# Designing a minibinder against a Pseudomonas TIGR02391 family protein

A single methionine lies among the aromatic and aliphatic side chains of this mostly helical binding site. The target was a TIGR02391 family protein from Pseudomonas, possibly just one domain of it, and the binder had 72 residues. All structures and effects here were computed, with each outcome decided by a predicted interface and none by an assay.

Target sequence: MIFGYIDLAVRFFDSPDLAISTAFRRLEDIVRDRIGVYDKSGSNLFKRAFEGDQSVLHWDDLDRGEQTGKSGLFVAVFLAYRNPRAHREMITDPSEAVREFMLINQLYILEALSIPRVNDVSV

Starting binder: MLSDEEWDELDNLPPEVMTEEEYKEYFVASAEFVELIKKARKNGKRLKNPPEKYKKAAKKLLKKIREHKAKQ

Co-folded model of the target and the binder:
């Protein structure tokens, strides 16, 4: 099982578009496997994982606004940067590619820091 | 939720503030931080404090961004 993306980081400048595409697919697979929901992809997967009070994962040390912001980041980054790559062949300007990979870095950190929700019910 | 302006700032970070080697160092430090978090998580622990390698790389990036803005 691949835990992260060190291999992609090391080789990023050799093929930035490949590193970005692989990083997005790998993160999607990581989240899908972690929450055990295999009938969802893209935005719907990340919404099930992180969005709202019934999400599978959360950050227990953040206020509600921070939770909403961080959960929304996954959806926004995939819509803005991953989805266009799925529809078009892209040769991304190196400066743009660096910016995209910086966003991806943050998503990997956020996923790693997230924890499963603890049910509030006890007897 | 992040504001539209906060999203725009993340999306528009200046790409020319560091060399390829410096960016690679930052990306690798970030990836190593992720692995440390997941290793702690597998052992039932929470690693929230970034390692010094990541902090140093992030501080260098921030310094470079500030220097770039000062030249504008």
């Amino acid at each position: 099982m691949i835990f992260g993306y060190i291999d992609l980081a090391v080789r990023f400048f050799d093929s930035p578009d490949l590193a970005i595409s692989t990083a997005f697919r790998r993160l999607e697979d990581i989240v899908r496997d972690r929450i055990g929901v295999y009938d969802k992809s893209g935005s719907n997967l990340f919404k099930r994982a992180f969005e709202g009070d019934q999400s599978v994962l959360h950050w227990d040390d953040l206020d509600r606004g921070e939770q909403t912001g961080k959960s929304g980041l996954f959806v926004a980054v995939f819509l803005a940067y991953r989805n266009p790559r799925a529809h078009r062949e892209m040769i991304t300007d190196p400066s743009e590619a660096v910016r995209e990979f910086m966003l991806i870095n943050q998503l990997y950190i956020l996923e790693a820091l997230s924890i499963p929700r603890v049910n509030d019910v006890s007897v | 939720m992040l504001s539209d302006e906060e999203w725009d700032e993340l999306d528009n970070l200046p790409p020319e503030v560091m060399t390829e080697e410096e960016y690679k160092e930052y990306f690798v430090a970030s990836a190593e931080f992720v692995e440390l978090i997941k290793k702690a998580r597998k052992n039932g622990k929470r690693l929230k404090n970034p390692p010094e390698k990541y902090k140093k790389a992030a501080k260098k990036l921030l310094k470079k961004i500030r220097e770039h803005k000062a030249k504008q």

The binder's second helix lay along the site, with smaller contributions from its other helices and its loops. Each design was made from, and compared with, the best one so far, called the parent. Residues belong to the binder unless marked as the target's.

## p.Tyr23Phe/p.Ser30Trp

With these two substitutions in helix 2, the modelled interface deteriorated sharply. Phe23 kept the tyrosine's contacts with target Phe13 and Val98 and added target Phe12 and Phe101, while Trp30 reached past target Asn105 to Ile109. However, Phe27 lost target Phe12 and Phe33 lost target Ile109, so the new rings may simply have displaced their neighbors.

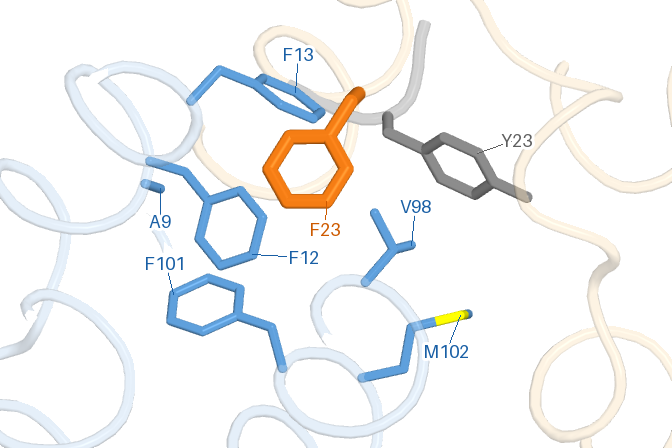
p.Tyr23Phe near target Phe12, Phe13, Val98 and Phe101, with the old side chain gray, the new one orange and target residues blue. These views use one predicted model apiece and draw its polar contacts as dashes; the text counts only contacts that most of the models share.

## p.Arg46Phe/p.Leu61Ile

This pair was computed to be unfavorable. In a loop, Arg46 had formed a salt bridge with target Asp60 and rested against target Ile115. Phenylalanine could not pair with the acid and only grazed the isoleucine, and Arg41 also lost its bonds to target Glu111. Position 61, in helix 3, had little contact either way, making lost charge pairing the likelier cause.

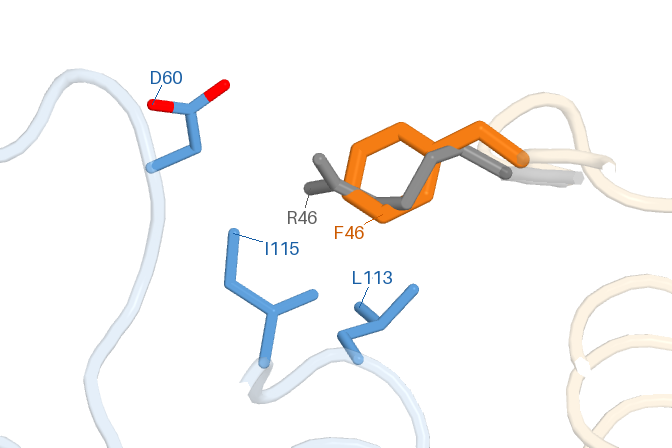
p.Arg46Phe beside target Asp60, Leu113 and Ile115.

## p.Leu13Ile/p.Tyr54Phe

These conservative substitutions left the score essentially level, and the parent was retained. Ile13, in a loop, lay against target Met102 as leucine had. In helix 3, Phe54 gave up most of the tyrosine's contact with target Ile109, which Trp7 picked up, perhaps in compensation.

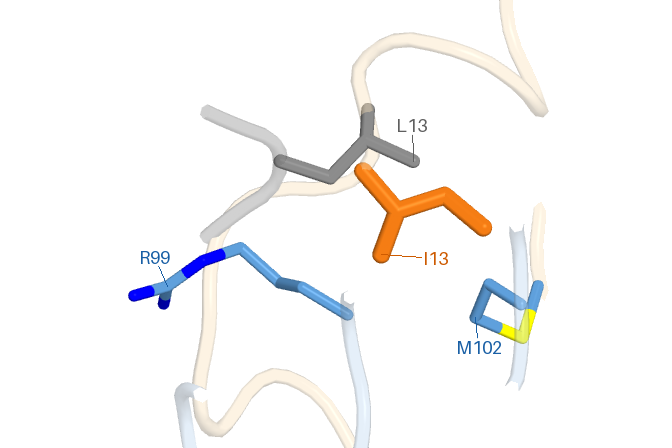
p.Leu13Ile with target Arg99 and Met102.

## p.Phe33Trp

The modelled interface improved with p.Phe33Trp, and this design became the parent. Both rings packed against target Ile109 from helix 2, and Arg41 lost a hydrogen bond to the backbone of target Glu111. The larger indole may have covered the hydrophobic surface more fully, although no new contact accounted for the gain.

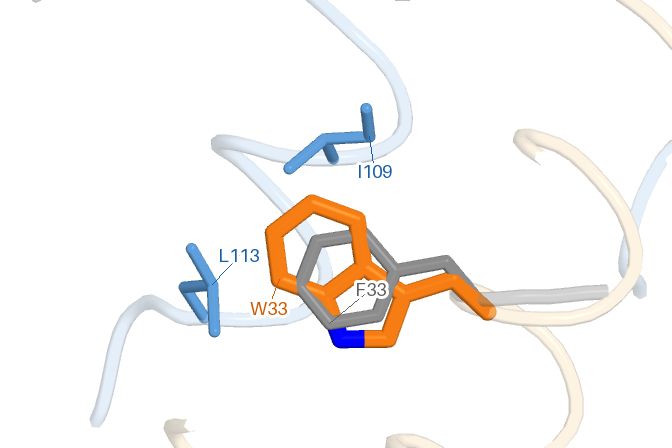
p.Phe33Trp next to target Ile109 and Leu113.

## p.Tyr26Thr/p.Val28Phe/p.Trp33Leu

This triple substitution in helix 2 was far inferior by the score. In the parent, Tyr26 had brushed target Asn105 and Gln106, Val28 had sat against target Ala9 and Val10, and Trp33 had covered target Ile109. The new binder could not be placed reliably, so no contacts could be read. Crowding at 28 and lost aromatic surface at 26 and 33 were both plausible causes.

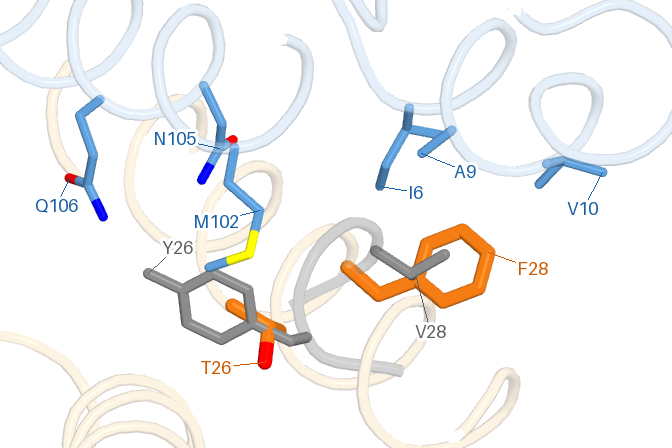
p.Val28Phe and p.Tyr26Thr among target Ala9, Val10, Asn105 and Gln106.

## p.Trp7Met/p.Glu52Lys

Together these were predicted to boost binding, and both were carried forward. Trp7 in helix 1 had no stable contact in the parent, whereas flexible Met7 settled against target Leu103 and Gln106. The Leu2 backbone and Tyr26 gained hydrogen bonds to that glutamine, and Met1 reached target Ile109. Position 52 in helix 3 stayed out of contact, which pointed to Met7, though the charge reversal could have helped indirectly.

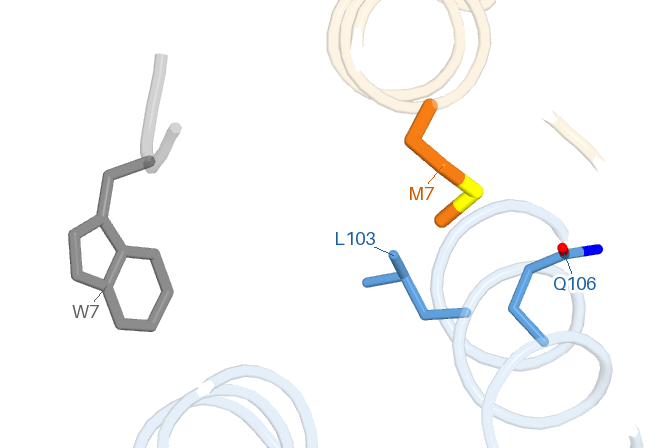
p.Trp7Met by target Leu103 and Gln106, with the old binder overlaid on the new pose.

## p.Leu13Glu/p.Tyr26Ile

Predicted binding diminished greatly with this pair. Leu13 had packed against target Arg99 and Met102, with a backbone hydrogen bond to the arginine, but Glu13 held none of this. Ile26 lacked the hydroxyl that had bonded to target Gln106 and only skimmed target Met102. Both substitutions thus uncovered the methionine, a nonpolar neighbor that probably suited a carboxylate poorly.

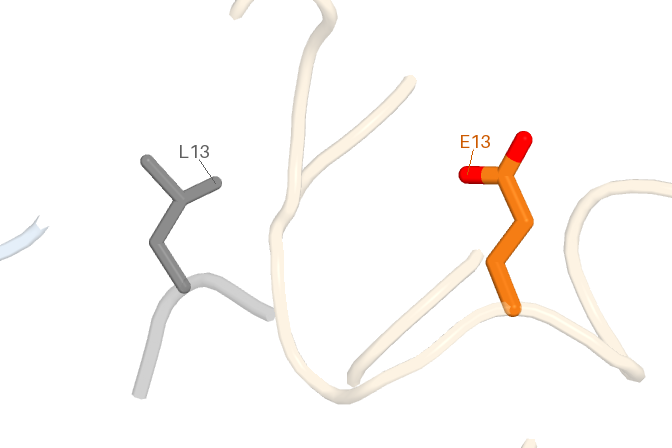
p.Leu13Glu, with the old binder overlaid on the new pose and no target residue near enough to draw.

## p.Met1Ser/p.Ser30His

The design carrying these substitutions was inferior to its parent. Met1 had lain against target Lys70, Ile109 and Leu110, whereas the small, polar Ser1 made no lasting contact, and Leu2 and Asp4 lost their partners too. His30 preserved the serine's hydrogen bond to target Tyr5 and its contact with target Asn105, adding target Ile109. Either the loosened N-terminus or the bulk at 30 could have been responsible.

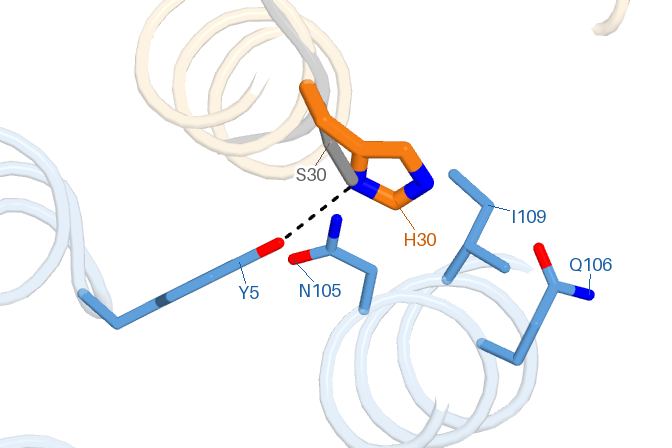
p.Ser30His among target Tyr5, Asn105, Gln106 and Ile109.

## p.Tyr23Met

On its own, p.Tyr23Met was computed to be strongly unfavorable. Methionine touched the same target residues as tyrosine, Phe13, Val98 and Met102, so local contacts did not explain the drop. Farther away, Met1 lost target Ile109 and Leu110, Leu2 lost its hydrogen bond to target Gln106, and Asp4 came near the like-charged target Glu66.

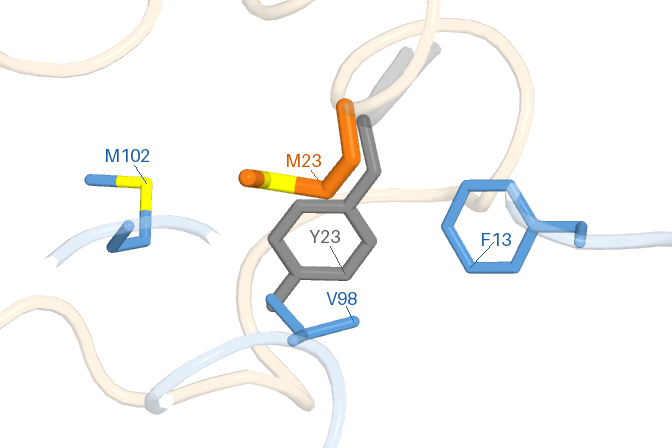
p.Tyr23Met against target Phe13, Val98 and Met102.

## p.Lys24Trp/p.Val34Trp

Two tryptophans in helix 2 made the modelled interface deteriorate. Trp24 kept the lysine's contacts with target Val10 and added target Phe13. Val34 had fitted against target Tyr5, Tyr108 and Ile109; Trp34 spread toward target Phe3, Gly4 and Ile30 and hydrogen-bonded to target Tyr108 and Glu111. Yet Lys38 lost its bond to the target Phe3 backbone and approached the positive target Arg34, suggesting that the added bulk disturbed the surrounding fit.

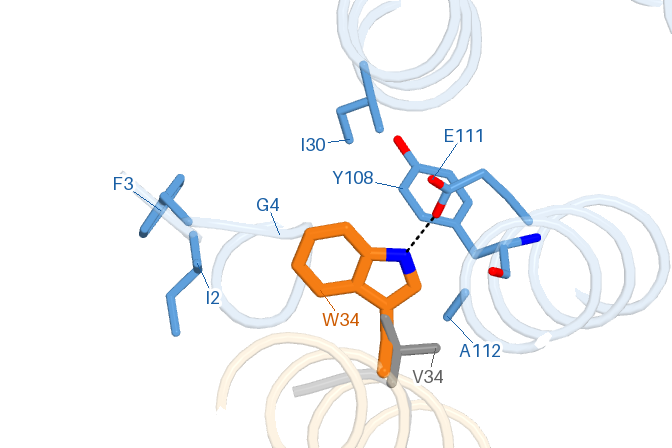
p.Val34Trp surrounded by target Phe3, Gly4, Ile30, Tyr108, Glu111 and Ala112.

## p.Asp4Trp/p.Asp11Leu/p.Tyr23Met

This combination was superior by the score and became the parent. In helix 1, Trp4 gave up the aspartate's salt bridge with target Lys70 and found no steady partner. Leu11 packed on target Gln106, where Asp11 had only grazed target Arg99. Met23 again kept the tyrosine's neighbors, and Pro15 gained target Val98 and Arg99.

Since p.Tyr23Met alone had fared badly on the same parent, the helix 1 pair evidently made the difference, perhaps by replacing acids near a largely nonpolar surface. The Met1 and Leu2 contacts disappeared here too, so they were not essential.

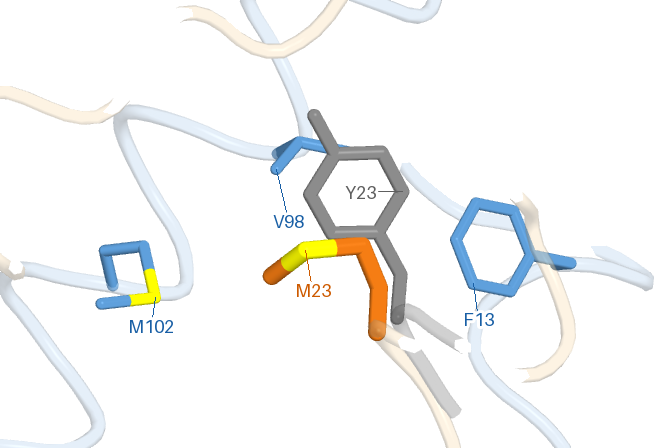
p.Tyr23Met with target Phe13, Val98 and Met102.

## p.Leu11Val

Shortening residue 11 to valine was predicted to diminish binding. Val11 touched target Met102 and Leu103 as well as the leucine's partner, target Gln106, but Phe27 lost target Asn105. The shorter, β-branched side chain may have shifted helix 1 or stabilized it less well.

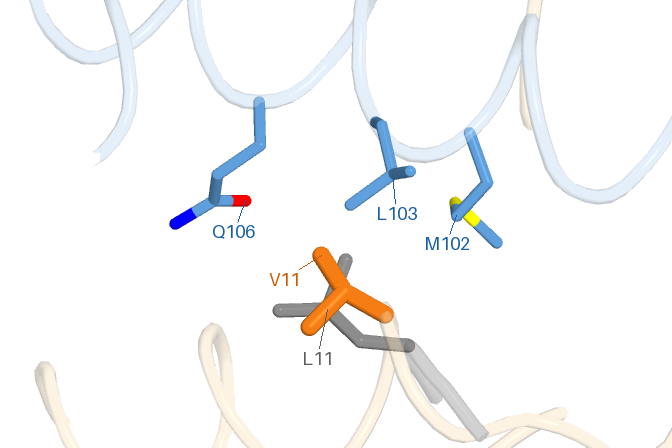
p.Leu11Val near target Met102, Leu103 and Gln106.

## p.Leu10Phe/p.Ser30Pro

The modelled interface deteriorated severely after these substitutions. Phe10 in helix 1 pressed on target Met102, which leucine had hardly reached, while Leu11 and Leu13 lost their original contacts. Pro30 still touched target Asn105 but could not keep the serine's hydrogen bond. A proline in the middle of helix 2 probably also strained the backbone, though it was not tested alone.

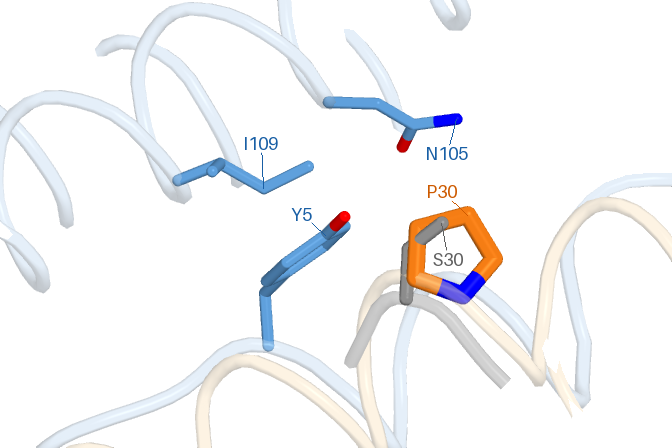
p.Ser30Pro beside target Tyr5, Asn105 and Ile109.

## p.Met23Gln/p.Glu35Ile/p.Lys42Arg

These three helix 2 substitutions were computed to be unfavorable. Gln23 stayed against target Phe13 and Val98 but lost target Met102, as did Leu13. Ile35 packed on target Ile6 just as glutamate had, and Arg42 dropped the lysine's contact with target Phe3. A polar amide in the hydrophobic patch was one likely cost.

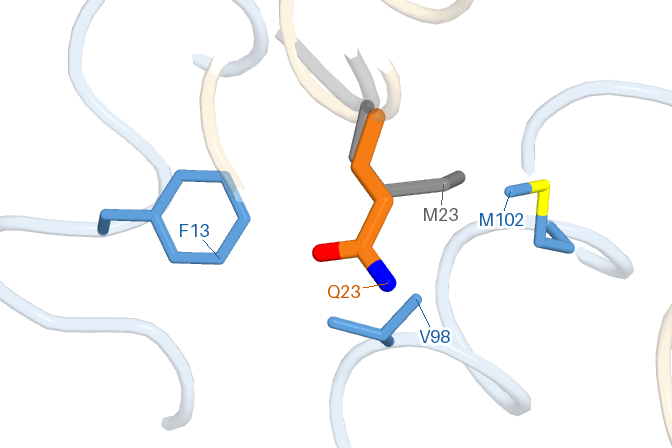
p.Met23Gln facing target Phe13, Val98 and Met102.

## p.Phe27Trp/p.Lys38Ile/p.Asn49Glu

This set made no appreciable difference to the score and was not adopted. In helix 2, Trp27 kept target Phe12, Phe101, Met102 and Asn105, and exchanged target Ala9 for Phe13 and Val98. Ile38 forfeited the lysine's salt bridge with target Glu111 and hydrogen bond to the target Phe3 backbone. Loop position 49 made no stable contact either way. Wider aromatic packing may have offset the polar losses.

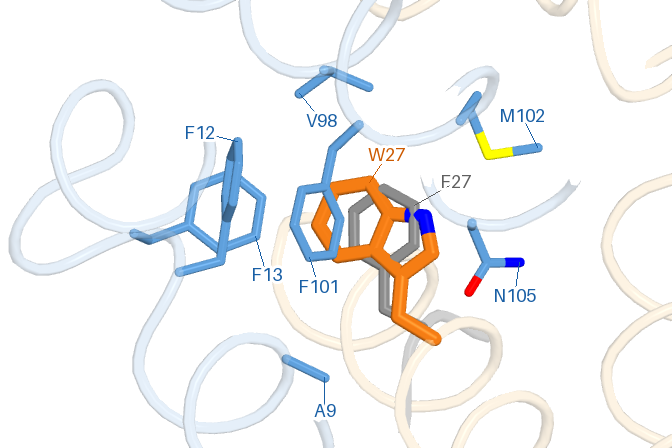
p.Phe27Trp among target Phe12, Phe13, Val98, Phe101, Met102 and Asn105.

## p.Leu13Phe

A phenylalanine at loop position 13 was inferior by the score. It retained the backbone hydrogen bond to target Arg99 and the contact with target Met102, and added packing on target Val98 and Arg99. Meanwhile Pro15 lost that valine and Met23 lost that methionine, as though the ring had crowded them out.

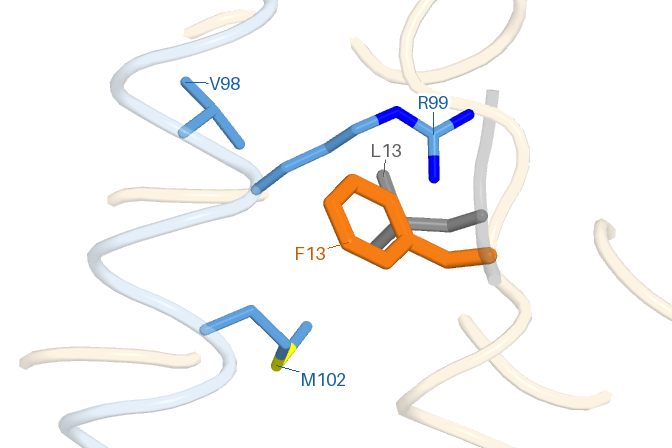
p.Leu13Phe against target Val98, Arg99 and Met102.

## p.Phe27Leu/p.Lys42Arg/p.Leu47Met

A large fall in predicted binding followed these substitutions. Leu27 held target Phe12 and Phe101 but no longer reached target Ala9, Met102 or Asn105. Arg42 again lacked the contact with target Phe3, and loop residue 47 remained only marginally near target Leu113. Underfilling the space at 27 seemed the most likely cause, though it was not isolated.

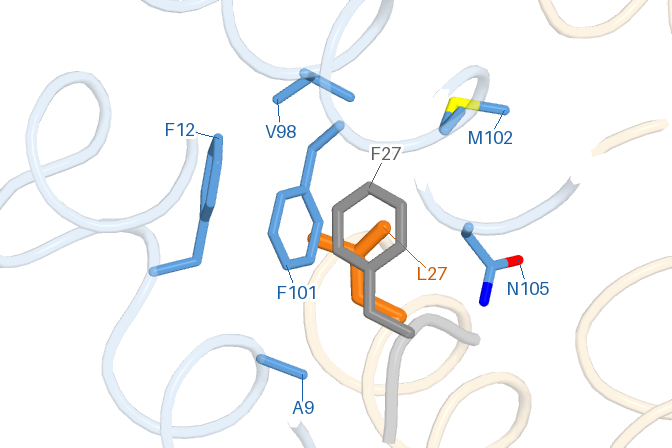
p.Phe27Leu amid target Ala9, Phe12, Phe101, Met102 and Asn105.

## p.Glu20Met/p.Val28Thr

The modelled interface deteriorated with this helix 2 pair. Met20 lay on target Phe13 as glutamate had. Thr28 left the valine's partners, target Ala9 and Val10, for target Ile6, possibly because a hydroxyl suited that small nonpolar surface less than a methyl group did.

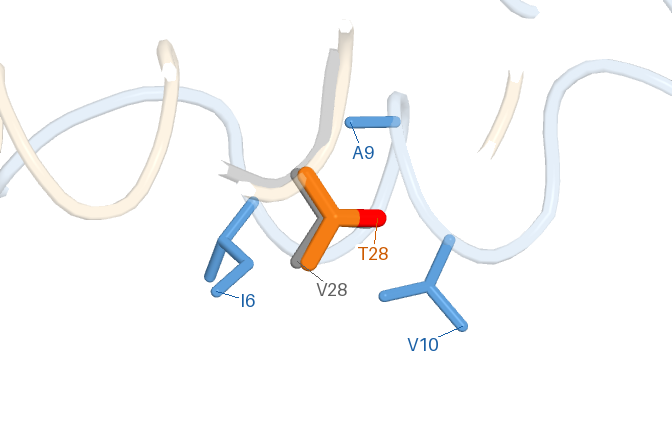
p.Val28Thr near target Ile6, Ala9 and Val10.

## p.Glu35Arg

Reversing the charge at 35 in helix 2 was computed to be about neutral, so the parent stood. Glutamate had packed against target Ile6, which arginine scarcely touched. Neither formed a salt bridge, suggesting that charge mattered little there.

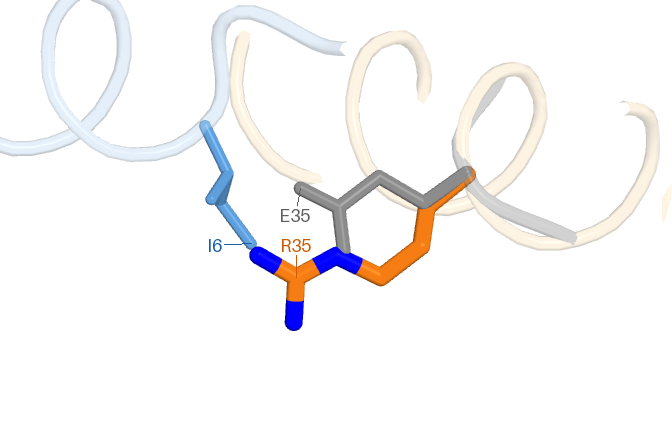
p.Glu35Arg next to target Ile6.

## The final binder

The best design combined p.Asp4Trp/p.Trp7Met/p.Asp11Leu/p.Tyr23Met/p.Phe33Trp/p.Glu52Lys. It was far superior to the start by the score, with a confidently predicted interface.

Final sequence: MLSWEEMDELLNLPPEVMTEEEMKEYFVASAEWVELIKKARKNGKRLKNPPKKYKKAAKKLLKKIREHKAKQ

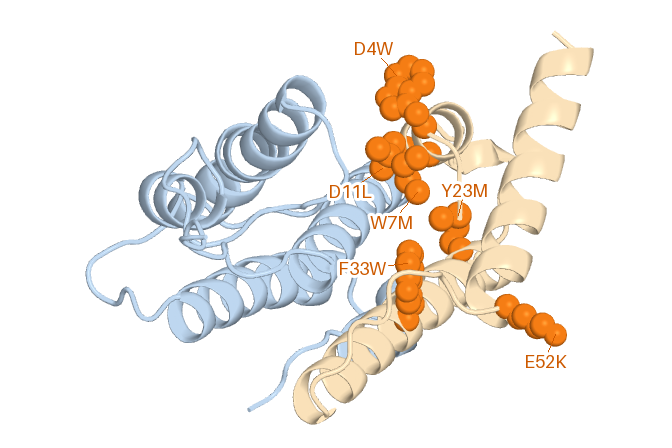
The final complex, with the target pale blue, the binder pale orange and side chains differing from the start as orange spheres.

## What the predictions favor

The predictions favored an intact helix 2 with nonpolar side chains sized to their spaces. Position 27 appeared to need an aromatic ring against target Phe12, Phe101 and Met102, and 33 did better with tryptophan than phenylalanine against target Ile109. The best design kept valines at 28 and 34 and a serine at 30, facing target Asn105. Position 23 covered target Phe13 and Val98, with methionine acceptable only alongside the helix 1 substitutions.

Near target Arg99, Met102 and Gln106, leucines at 11 and 13 were preferred, with isoleucine apparently tolerated at 13. At the edge, Lys38, Arg46 and Lys48 paired with target Glu111, Asp60 and Asp61, respectively.

Features to avoid, mostly inferred from combined substitutions, were polar side chains at 13, 23 or 28, bulky rings at 13, 28, 30 or 34, proline within helix 2, and loss of the charge at 46. Additional contacts often came at a neighbor's expense and did not by themselves improve predicted binding.